# Side-chain replacements in a nanobody against a Bacillota nucleotidyltransferase domain protein

The target was the polymerase beta nucleotidyltransferase domain-containing protein from Bacillota.

Target sequence: MPIHLPARVLRDISGFAAKNHIQRIILFGSRARGTHTERSDIDIAVSGGDFDSFYRDIKNDVHSLLMFDVVNLDDGISEELQKELDRDGVVIYEKTR

Starting nanobody, numbered sequentially along the chain: QLQLVESGGGLVQPGGSLRLSCEASGFTVSTHFMYWYRQAPGKQRELVAFILTSGTIHYADSVKGRFTISRDNAKNTVYLQMNSLRPEDTAIYYCVTLGIPDGYLVQYWGKGTPVTVSS

Co-folded model of the target and the binder:
């Protein structure tokens, strides 16, 4: 089942994103492809806002034992990652105001 | 119960146009991220376009300038207007959204509507 992200984890991601003025978050990797296990990393690509503070909040305060791979889209990304995002990426957060 | 039903696909000549429709039930399209994906035989699926709750729209480079996504909130429907169609646009087109049925964020996929572009 693609994505299969616990709602409490999504709530934490969204709260930290709002706090740090993030514009958009795209889920990628195995969860976006549906090839993940319950222990697979959560791979997110993030644009806009205060990335460093968002990254710190994710690493320190998310209520999950899962590991996060957090990529800053504003710093430029590899051609390979761009192709992966174009193929499988799923927007899971957008700033509302 | 969240459901998505695509329609409007068919056989069309190169250079032709089609409008795909995605009728939603069990949720309101204006409050959800709405996506069009496509998958050609023997190829991986790819994102075509999305429209976010803010109205922000994105298109894949391969369709930019030829395809237009829109939504009609009164009909609870998302459209994909496809102009200047090419053989490489041949695929099954899927409408997709996100939901949380059992405490997990998951994708909901329609069954797809096939589009064939050939002379």

Every structure and every effect on binding described here was predicted by computer, not measured.

1. The first variant changed binder Phe33 to Asn in CDR1 and Tyr104 to Trp in CDR3. Phe33 had rested against target Val91, Ile92, Tyr93 and Glu94, and Tyr104 against target His4, Leu5 and Pro6. This pair was predicted to hurt binding badly, so the starting design remained the incumbent. No reliable bound arrangement emerged. Trading a broad aromatic ring for a small polar amide plausibly removed important packing, although the larger ring at 104 may also have contributed.

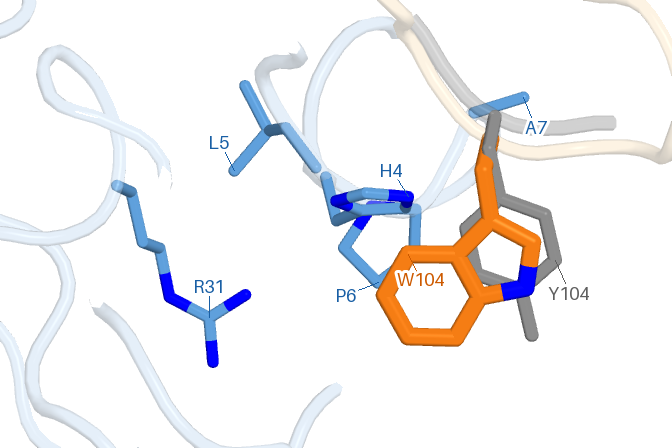
Tyr104 to Trp is shown with the old side chain in gray, the new one in orange, and target residues including His4, Leu5 and Pro6 in blue. Here and below, any dashes link polar atoms that lie close in one sampled model; the description keeps to bonds found in a majority of the models.

2. Next came binder Ser54 to Arg in CDR2 and Val106 to Ile in CDR3. Ser54 had hydrogen-bonded to target Glu94 through both backbone and side chain, while Val106 had lain against target Met1 and His4. Judged against the incumbent, the variant had diminished predicted binding and was dropped. Arg54 touched Glu94 without hydrogen bonding, Ile106 only grazed target Ile3 and His4, and binder Leu105 lost its backbone bond to His4. An opposite charge was apparently no substitute for a well-placed hydroxyl, but the loosened CDR3 could equally explain the loss.

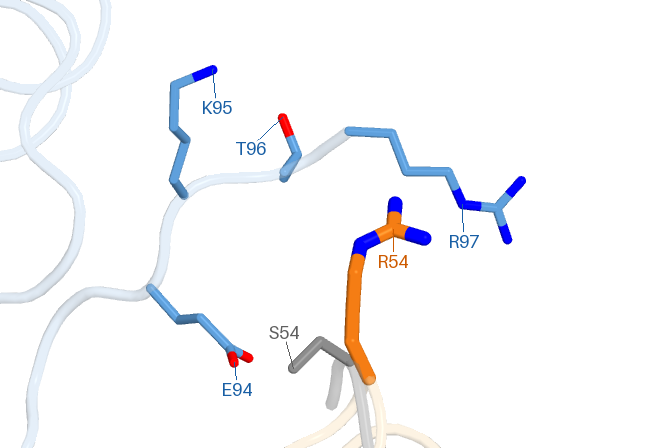
Ser54 to Arg is shown beside target Glu94, Lys95, Thr96 and Arg97.

3. This variant combined binder Ser54 to Asp with Gly103 to Asp in CDR3. Ser54 had bonded to target Glu94, and the Gly103 backbone to the backbone of target Ala7. For the binder in the modelled complex, this was a strongly affinity-reducing change, and it was not kept. The nanobody could not be placed with confidence. Repulsion between Asp54 and Glu94 was a likely cause, though this variant could not separate the two replacements.

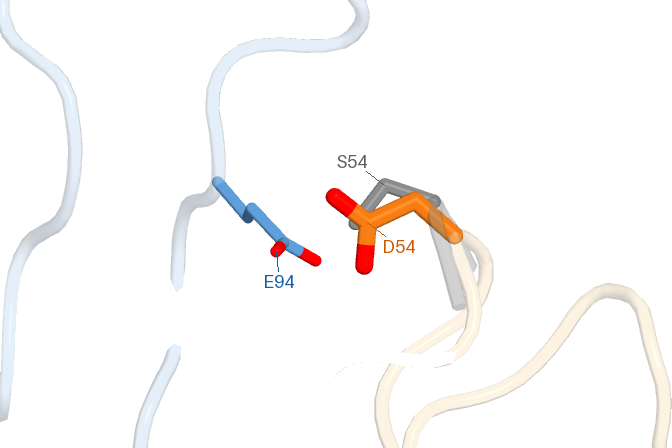
Ser54 to Asp is shown beside target Glu94.

4. Binder Tyr35 to Trp in CDR1 was paired with Pro101 to Leu in CDR3. Tyr35 had touched target Val90 and hydrogen-bonded to the backbone of target Val91, whereas Pro101 had made no consistent contact. With these replacements, the binder was predicted to grip the target far better, and it became the incumbent. Trp35 lay against both valines, while the Tyr35 hydrogen bond disappeared, as did that from binder Tyr37 to the backbone of target Gly89. The wider indole probably covered this nonpolar patch well enough to outweigh those losses. Leu101 had no lasting contact either, but removing a proline may have helped by altering the loop's shape.

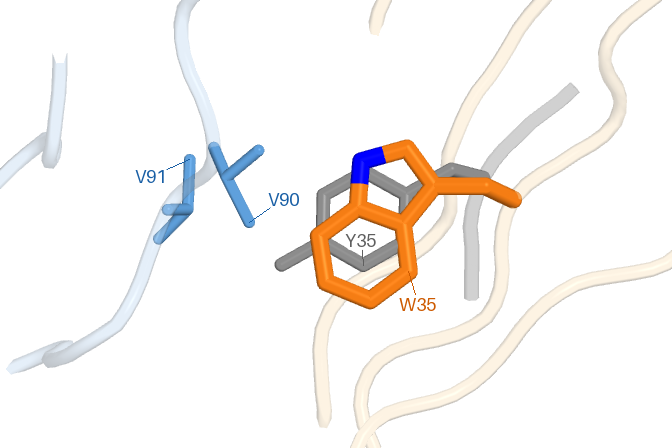
Tyr35 to Trp is shown with target Val90 and Val91.

5. The new incumbent received Ser54 to His and, in CDR3, Ile100 to Leu. Ser54 had kept its hydrogen bonds to target Glu94, and Ile100 had brushed Ala7 and Leu10 on a target helix. Carrying both replacements, the binder was expected to attach less firmly, and the incumbent stood. His54 leaned on target Glu94 and Thr96 without hydrogen bonding, and Leu100 skimmed only Ala7. As with arginine, a larger residue at 54 seemed to trade precise polar bonds for less useful contact.

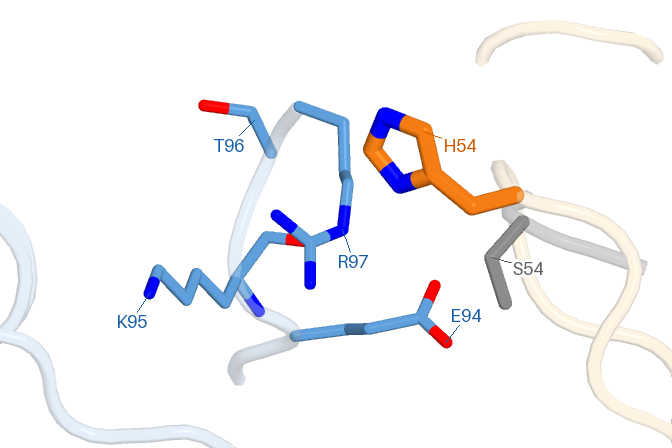
Ser54 to His is shown near target Glu94, Lys95, Thr96 and Arg97.

6. Binder Trp35 to Met was tried with Leu105 to Phe in CDR3. Trp35 had covered target Val90 and Val91. Leu105 had nestled among target Ile3, Leu5, Leu10 and Ile92, with its backbone bonded to those of target His4 and Leu5. Following these replacements, the complex was computed to be much less stable, and neither was retained. No trustworthy structure was available to inspect. Methionine may have covered the valines poorly, and a rigid phenyl ring may have been too large for the leucine's niche.

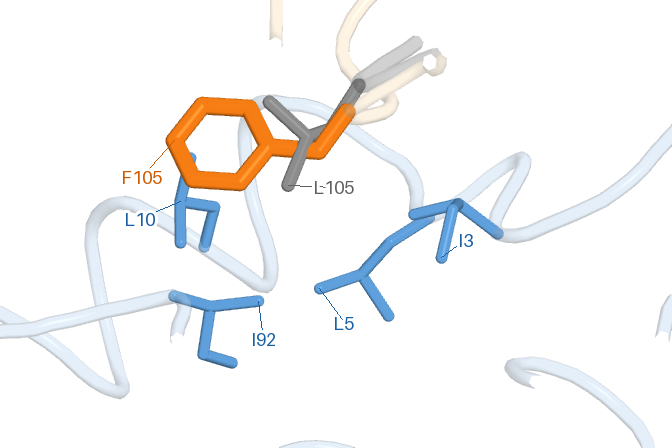
Leu105 to Phe, overlaid on the earlier design's pose, is shown among target Ile3, Leu5, Leu10 and Ile92.

7. Two binder neighbours changed together, Tyr104 to Val and Leu105 to Trp. The tyrosine had stretched along target His4, Leu5 and Pro6, and the leucine had filled the nonpolar niche beside them. The prediction was that this severely hurt binding, leaving the incumbent in place. The binding geometry was uncertain, but valine probably lacked the reach of the tyrosine ring, and tryptophan could have overcrowded the niche.

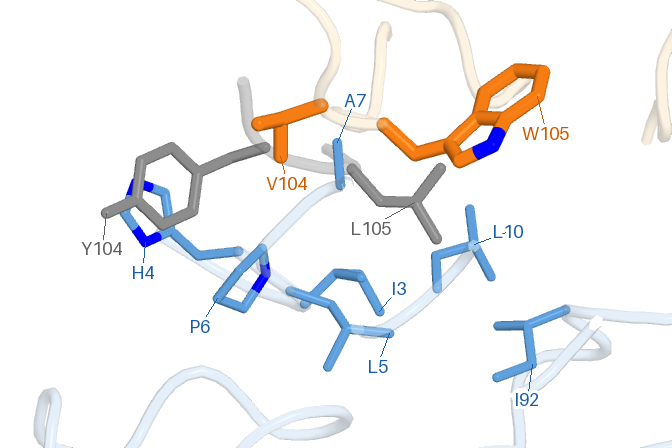
Leu105 to Trp and Tyr104 to Val, overlaid on the earlier design's pose, are shown with target Ile3 through Ala7, Leu10 and Ile92.

8. This variant carried binder Ile100 to Asn and Leu105 to Ile. Ile100 had lightly met target Ala7 and Leu10, while Leu105 had contacted target Ile3, Leu5, Leu10 and Ile92. Relative to the incumbent, the pair conferred greatly diminished predicted binding and was discarded. Asn100 just reached Ala7. Ile105 lay against Ala7 and Leu10 and kept the backbone bond to Leu5, but lost its other packing and the bond to target His4. Binder Leu98 picked up contact with Ile3. Since isoleucine is as large and as nonpolar as leucine, the shift suggested that branching mattered at 105, although Asn100 may have shared the blame.

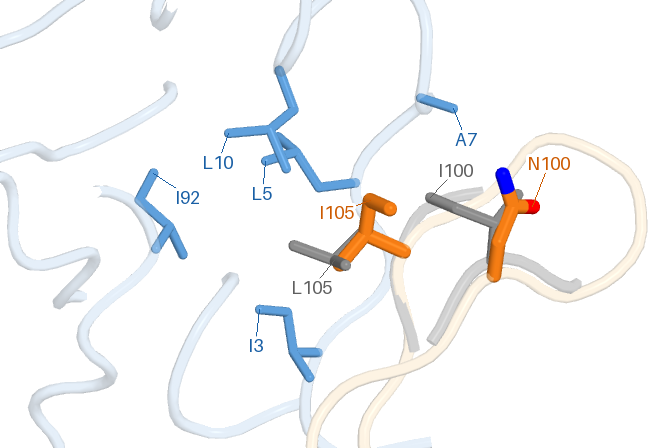
Leu105 to Ile and Ile100 to Asn are shown with target Ile3, Leu5, Ala7, Leu10 and Ile92.

9. Binder Tyr104 to Trp was joined by Gln107 to Trp, also in CDR3. Tyr104 had lain along target His4 to Pro6, and Gln107 against target Ile3. With both tryptophans, the modelled binder gripped the target far worse and was set aside. Trp104 touched target Ile3, Leu5 and Pro6, while Trp107 hydrogen-bonded to target His4 and pressed on it and Val90. Binder Ile100 and Val106 gained packing on target Ala7 and Ile3, respectively. However, binder Trp35, Leu98 and Leu105 lost theirs on target Val91, Val90 and Ile3, in that order. The added bulk appeared to buy new contacts at the cost of more central ones.

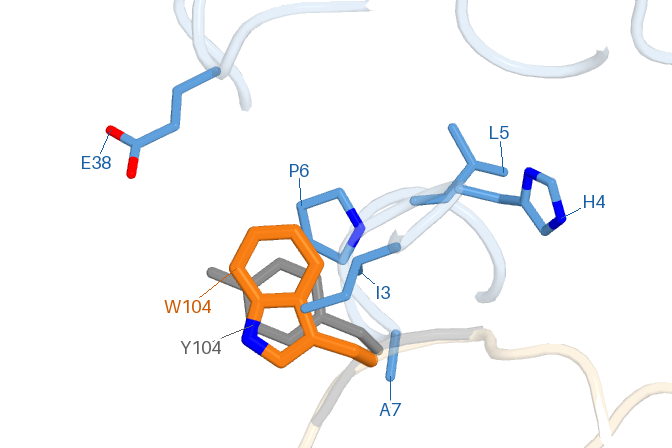
Tyr104 to Trp is shown with target Ile3 through Ala7 and Glu38.

10. Binder Thr56 to Glu in CDR2 came with Tyr104 to Leu. In the incumbent, Thr56 had only skimmed target Arg24 and Glu94, while Tyr104 had covered target His4 to Pro6. Carrying this pair, the binder was predicted to attach much less firmly, so the incumbent stayed. No dependable complex was obtained. Leucine may have been a poor stand-in for a flat ring, and Glu56 may have been repelled by Glu94 despite the nearby arginine.

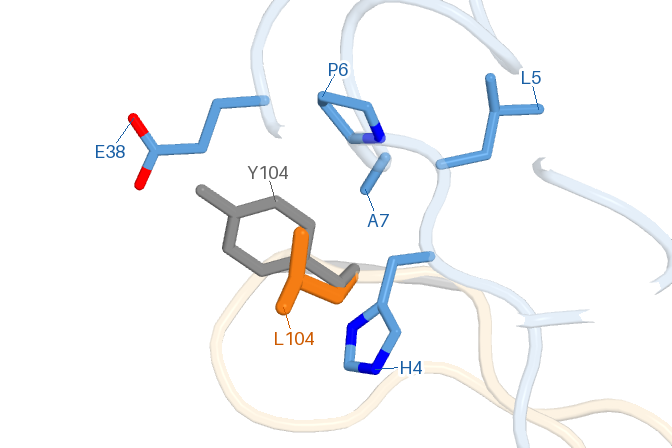
Tyr104 to Leu is shown near target His4, Leu5, Pro6 and Ala7.

11. The next variant changed binder Ser54 to Asp and Tyr104 to Glu. The serine had bonded to target Glu94, and the tyrosine had rested on target His4, Leu5 and Pro6. After these acidic replacements, the predicted complex was far less stable, and the variant was rejected. Its contacts could not be assigned reliably. Asp54 presumably faced a like charge, while Glu104 would have put a carboxylate against largely nonpolar surface.

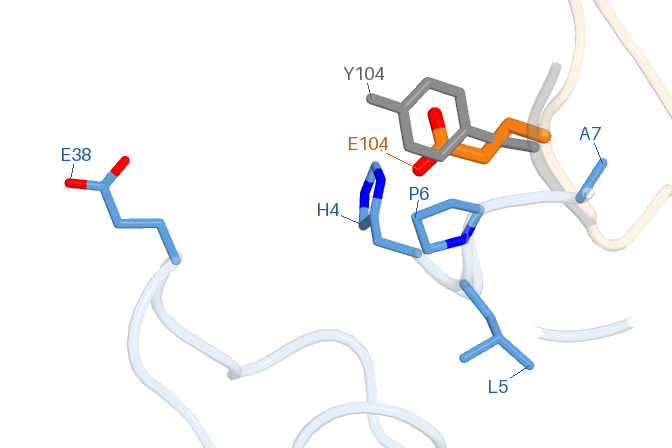
Tyr104 to Glu is shown near target His4, Leu5, Pro6 and Ala7.

12. Binder Leu52 to Ile in CDR2 was combined with Tyr104 to Gln. Leu52 had sat against target Val91 and Glu94, and Tyr104 against target His4 to Pro6. Together, the replacements were computed to do great harm to binding and were not adopted. No clear binding mode emerged. Loss of the aromatic ring was again a possible cause, as was moving the branch point at 52 closer to the backbone.

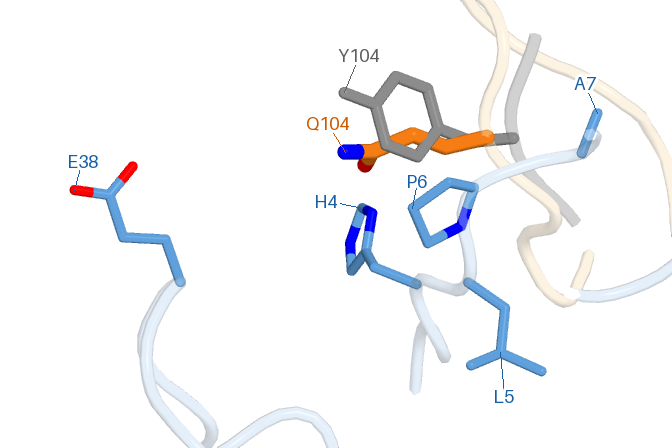
Tyr104 to Gln is shown near target His4, Leu5, Pro6 and Ala7.

13. This variant paired binder Thr56 to Ser with Gly103 to Asp. Thr56 had grazed target Arg24 and Glu94, and Gly103 had bonded backbone to backbone with target Ala7. Judged against the incumbent, the pair conferred improved predicted binding, and both replacements joined Trp35 and Leu101 in a new incumbent. Ser56 and Asp103 made the same contacts as their predecessors, so the contacts did not explain the gain. The tolerance of Asp103 did point toward Asp54 as the problem in variant 3, though the surrounding sequence differed.

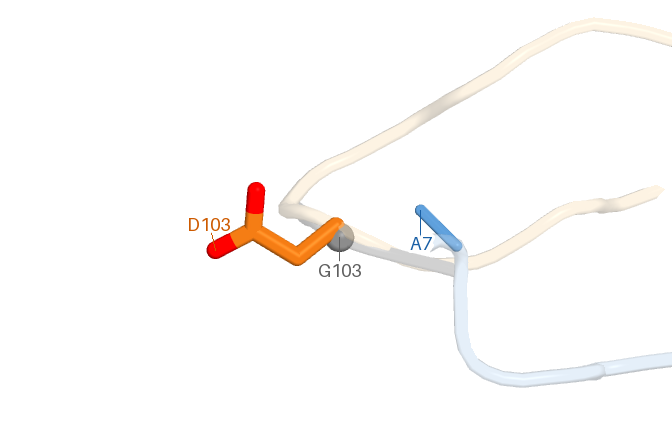
Gly103 to Asp is shown beside target Ala7.

14. That incumbent received two CDR2 replacements, Leu52 to Ile and Thr53 to Val. Leu52 had touched target Val91 and Glu94, and Thr53 had hydrogen-bonded to Glu94 through backbone and side chain. For the bound nanobody, this was predicted to be a sharply affinity-reducing change, and it was dropped. Its position on the target was left in doubt. Valine resembles threonine in shape but has no hydroxyl, so a lost hydrogen bond was a reasonable explanation. Ile52, shared with variant 12, also remained suspect.

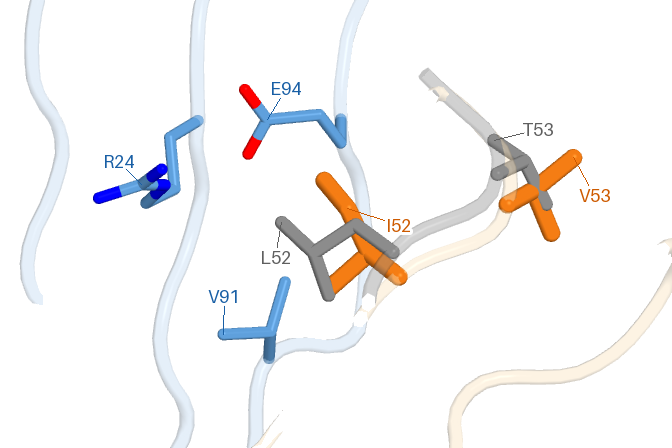
Leu52 to Ile and Thr53 to Val are shown with target Arg24, Val91 and Glu94.

15. Binder Phe33 to Leu was tried with Leu98 to Val in CDR3. Phe33 had spanned the target strand from Val91 to Glu94, and Leu98 had met Val90 and Ile92 on the same strand. With these smaller side chains, the binder was expected to hold the target far more weakly, and the incumbent was retained. No convincing complex resulted. Both positions stayed nonpolar, which suggested that size or shape also mattered for at least one of them.

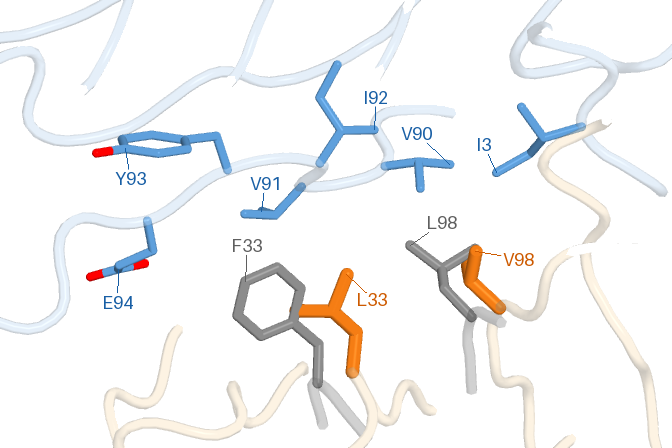
Phe33 to Leu and Leu98 to Val are shown with target Ile3 and Val90 through Glu94.

16. Next were binder Phe33 to Ile and Ser54 to Arg. The ring had covered target Val91 to Glu94, and the serine had bonded to that same glutamate. Carrying these replacements, the modelled binder attached much less firmly and was not kept. Ile33 reached only Val91, while Arg54 lay against target Glu94 and Thr96 without hydrogen bonds. Reduced coverage of the strand and lost polar anchoring probably both contributed.

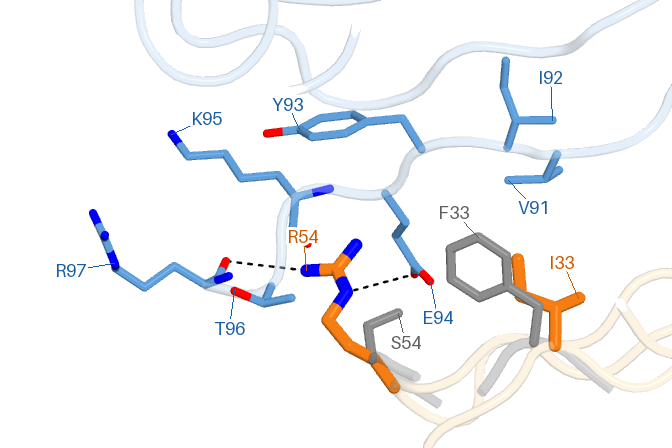
Ser54 to Arg and Phe33 to Ile are shown along target Val91 through Arg97.

17. Binder Tyr104 to Trp was paired this time with Gln107 to Leu. Tyr104 had contacted target His4, Leu5 and Pro6, and Gln107 had contacted target Ile3. Following the changes, the complex was predicted to be far less stable, and the incumbent stood. Trp104 kept the tyrosine's partners, and Leu107 touched target Ile3 and Val90. In the binder framework, Tyr37 regained its hydrogen bond to the backbone of target Gly89, and Gln44 bonded to target Arg87. Yet binder Leu105 lost its packing on target Ile92, and binder Val106 on target His4. The seating of CDR3 seemed to matter more than the added framework bonds.

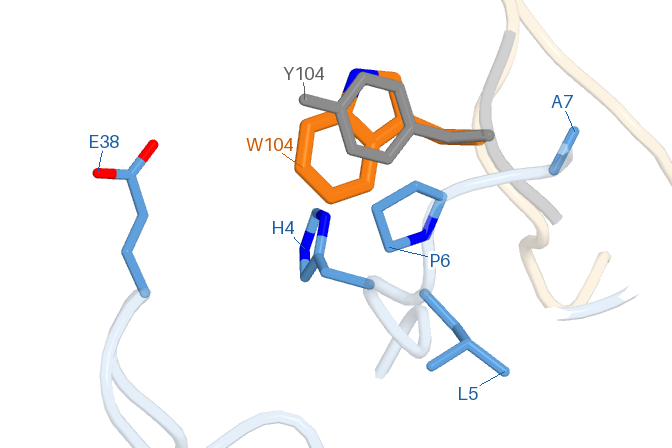
Tyr104 to Trp is shown with target His4 through Ala7 and Glu38.

18. Binder Phe33 to Tyr was combined with Ser54 to Asp. Phe33 had lain across target Val91 to Glu94, and Ser54 had hydrogen-bonded to Glu94. This combination greatly hurt predicted binding and did not displace the incumbent. The bound arrangement could not be established. Every variant containing Asp54 had fared similarly, so charge repulsion was a likely contributor, and the effect of the added hydroxyl at 33 remained unknown.

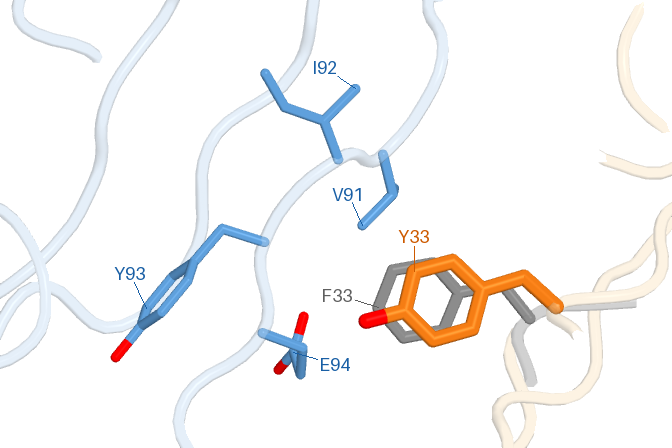
Phe33 to Tyr is shown with target Val91, Ile92, Tyr93 and Glu94.

The best design overall was variant 13, which carried Tyr35 to Trp, Thr56 to Ser, Pro101 to Leu and Gly103 to Asp. Its interface was modelled with confidence, and its predicted binding was far better than that of the starting nanobody.

Final sequence: QLQLVESGGGLVQPGGSLRLSCEASGFTVSTHFMWWYRQAPGKQRELVAFILTSGSIHYADSVKGRFTISRDNAKNTVYLQMNSLRPEDTAIYYCVTLGILDDYLVQYWGKGTPVTVSS

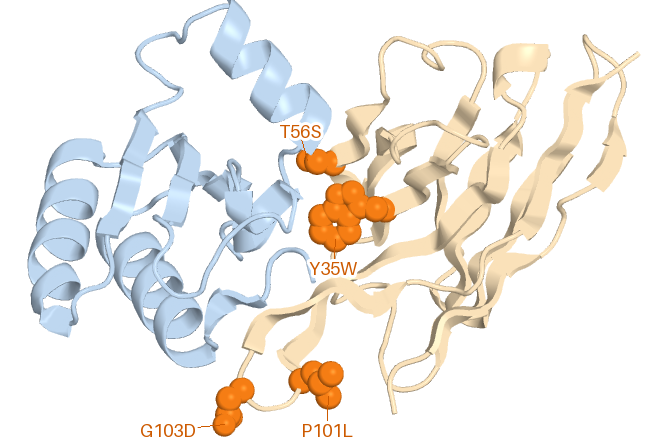
The whole final complex is shown with the target in pale blue, the binder in pale orange, and the side chains that differ from the start as orange spheres.

The predictions favored a binder that held both the target's N-terminal segment and its strand from Val90 to Glu94. Along the strand, they favored broad aromatic side chains at binder Phe33 and Trp35, supported by nonpolar Phe50, Leu52 and Leu98. Target Glu94 was best served by the small hydroxyl-bearing binder residues Thr53 and Ser54. At the N-terminal segment, the preferred binder had Tyr104 lying along the chain and Leu105 in the nonpolar niche, with backbone hydrogen bonds from positions 103 and 105 and flanking contact from Val106 and Gln107.

Because replacements always came in pairs, these single-position preferences remained inferences. The predictions argued against acidic or bulky residues at binder position 54, smaller side chains at 33, aromatic or differently branched ones at 105, and every tested substitute for Tyr104. They left room for change at 56, 101 and 103, where side chains made little contact with the target, and they favored preserving the central packing over collecting extra contacts around it.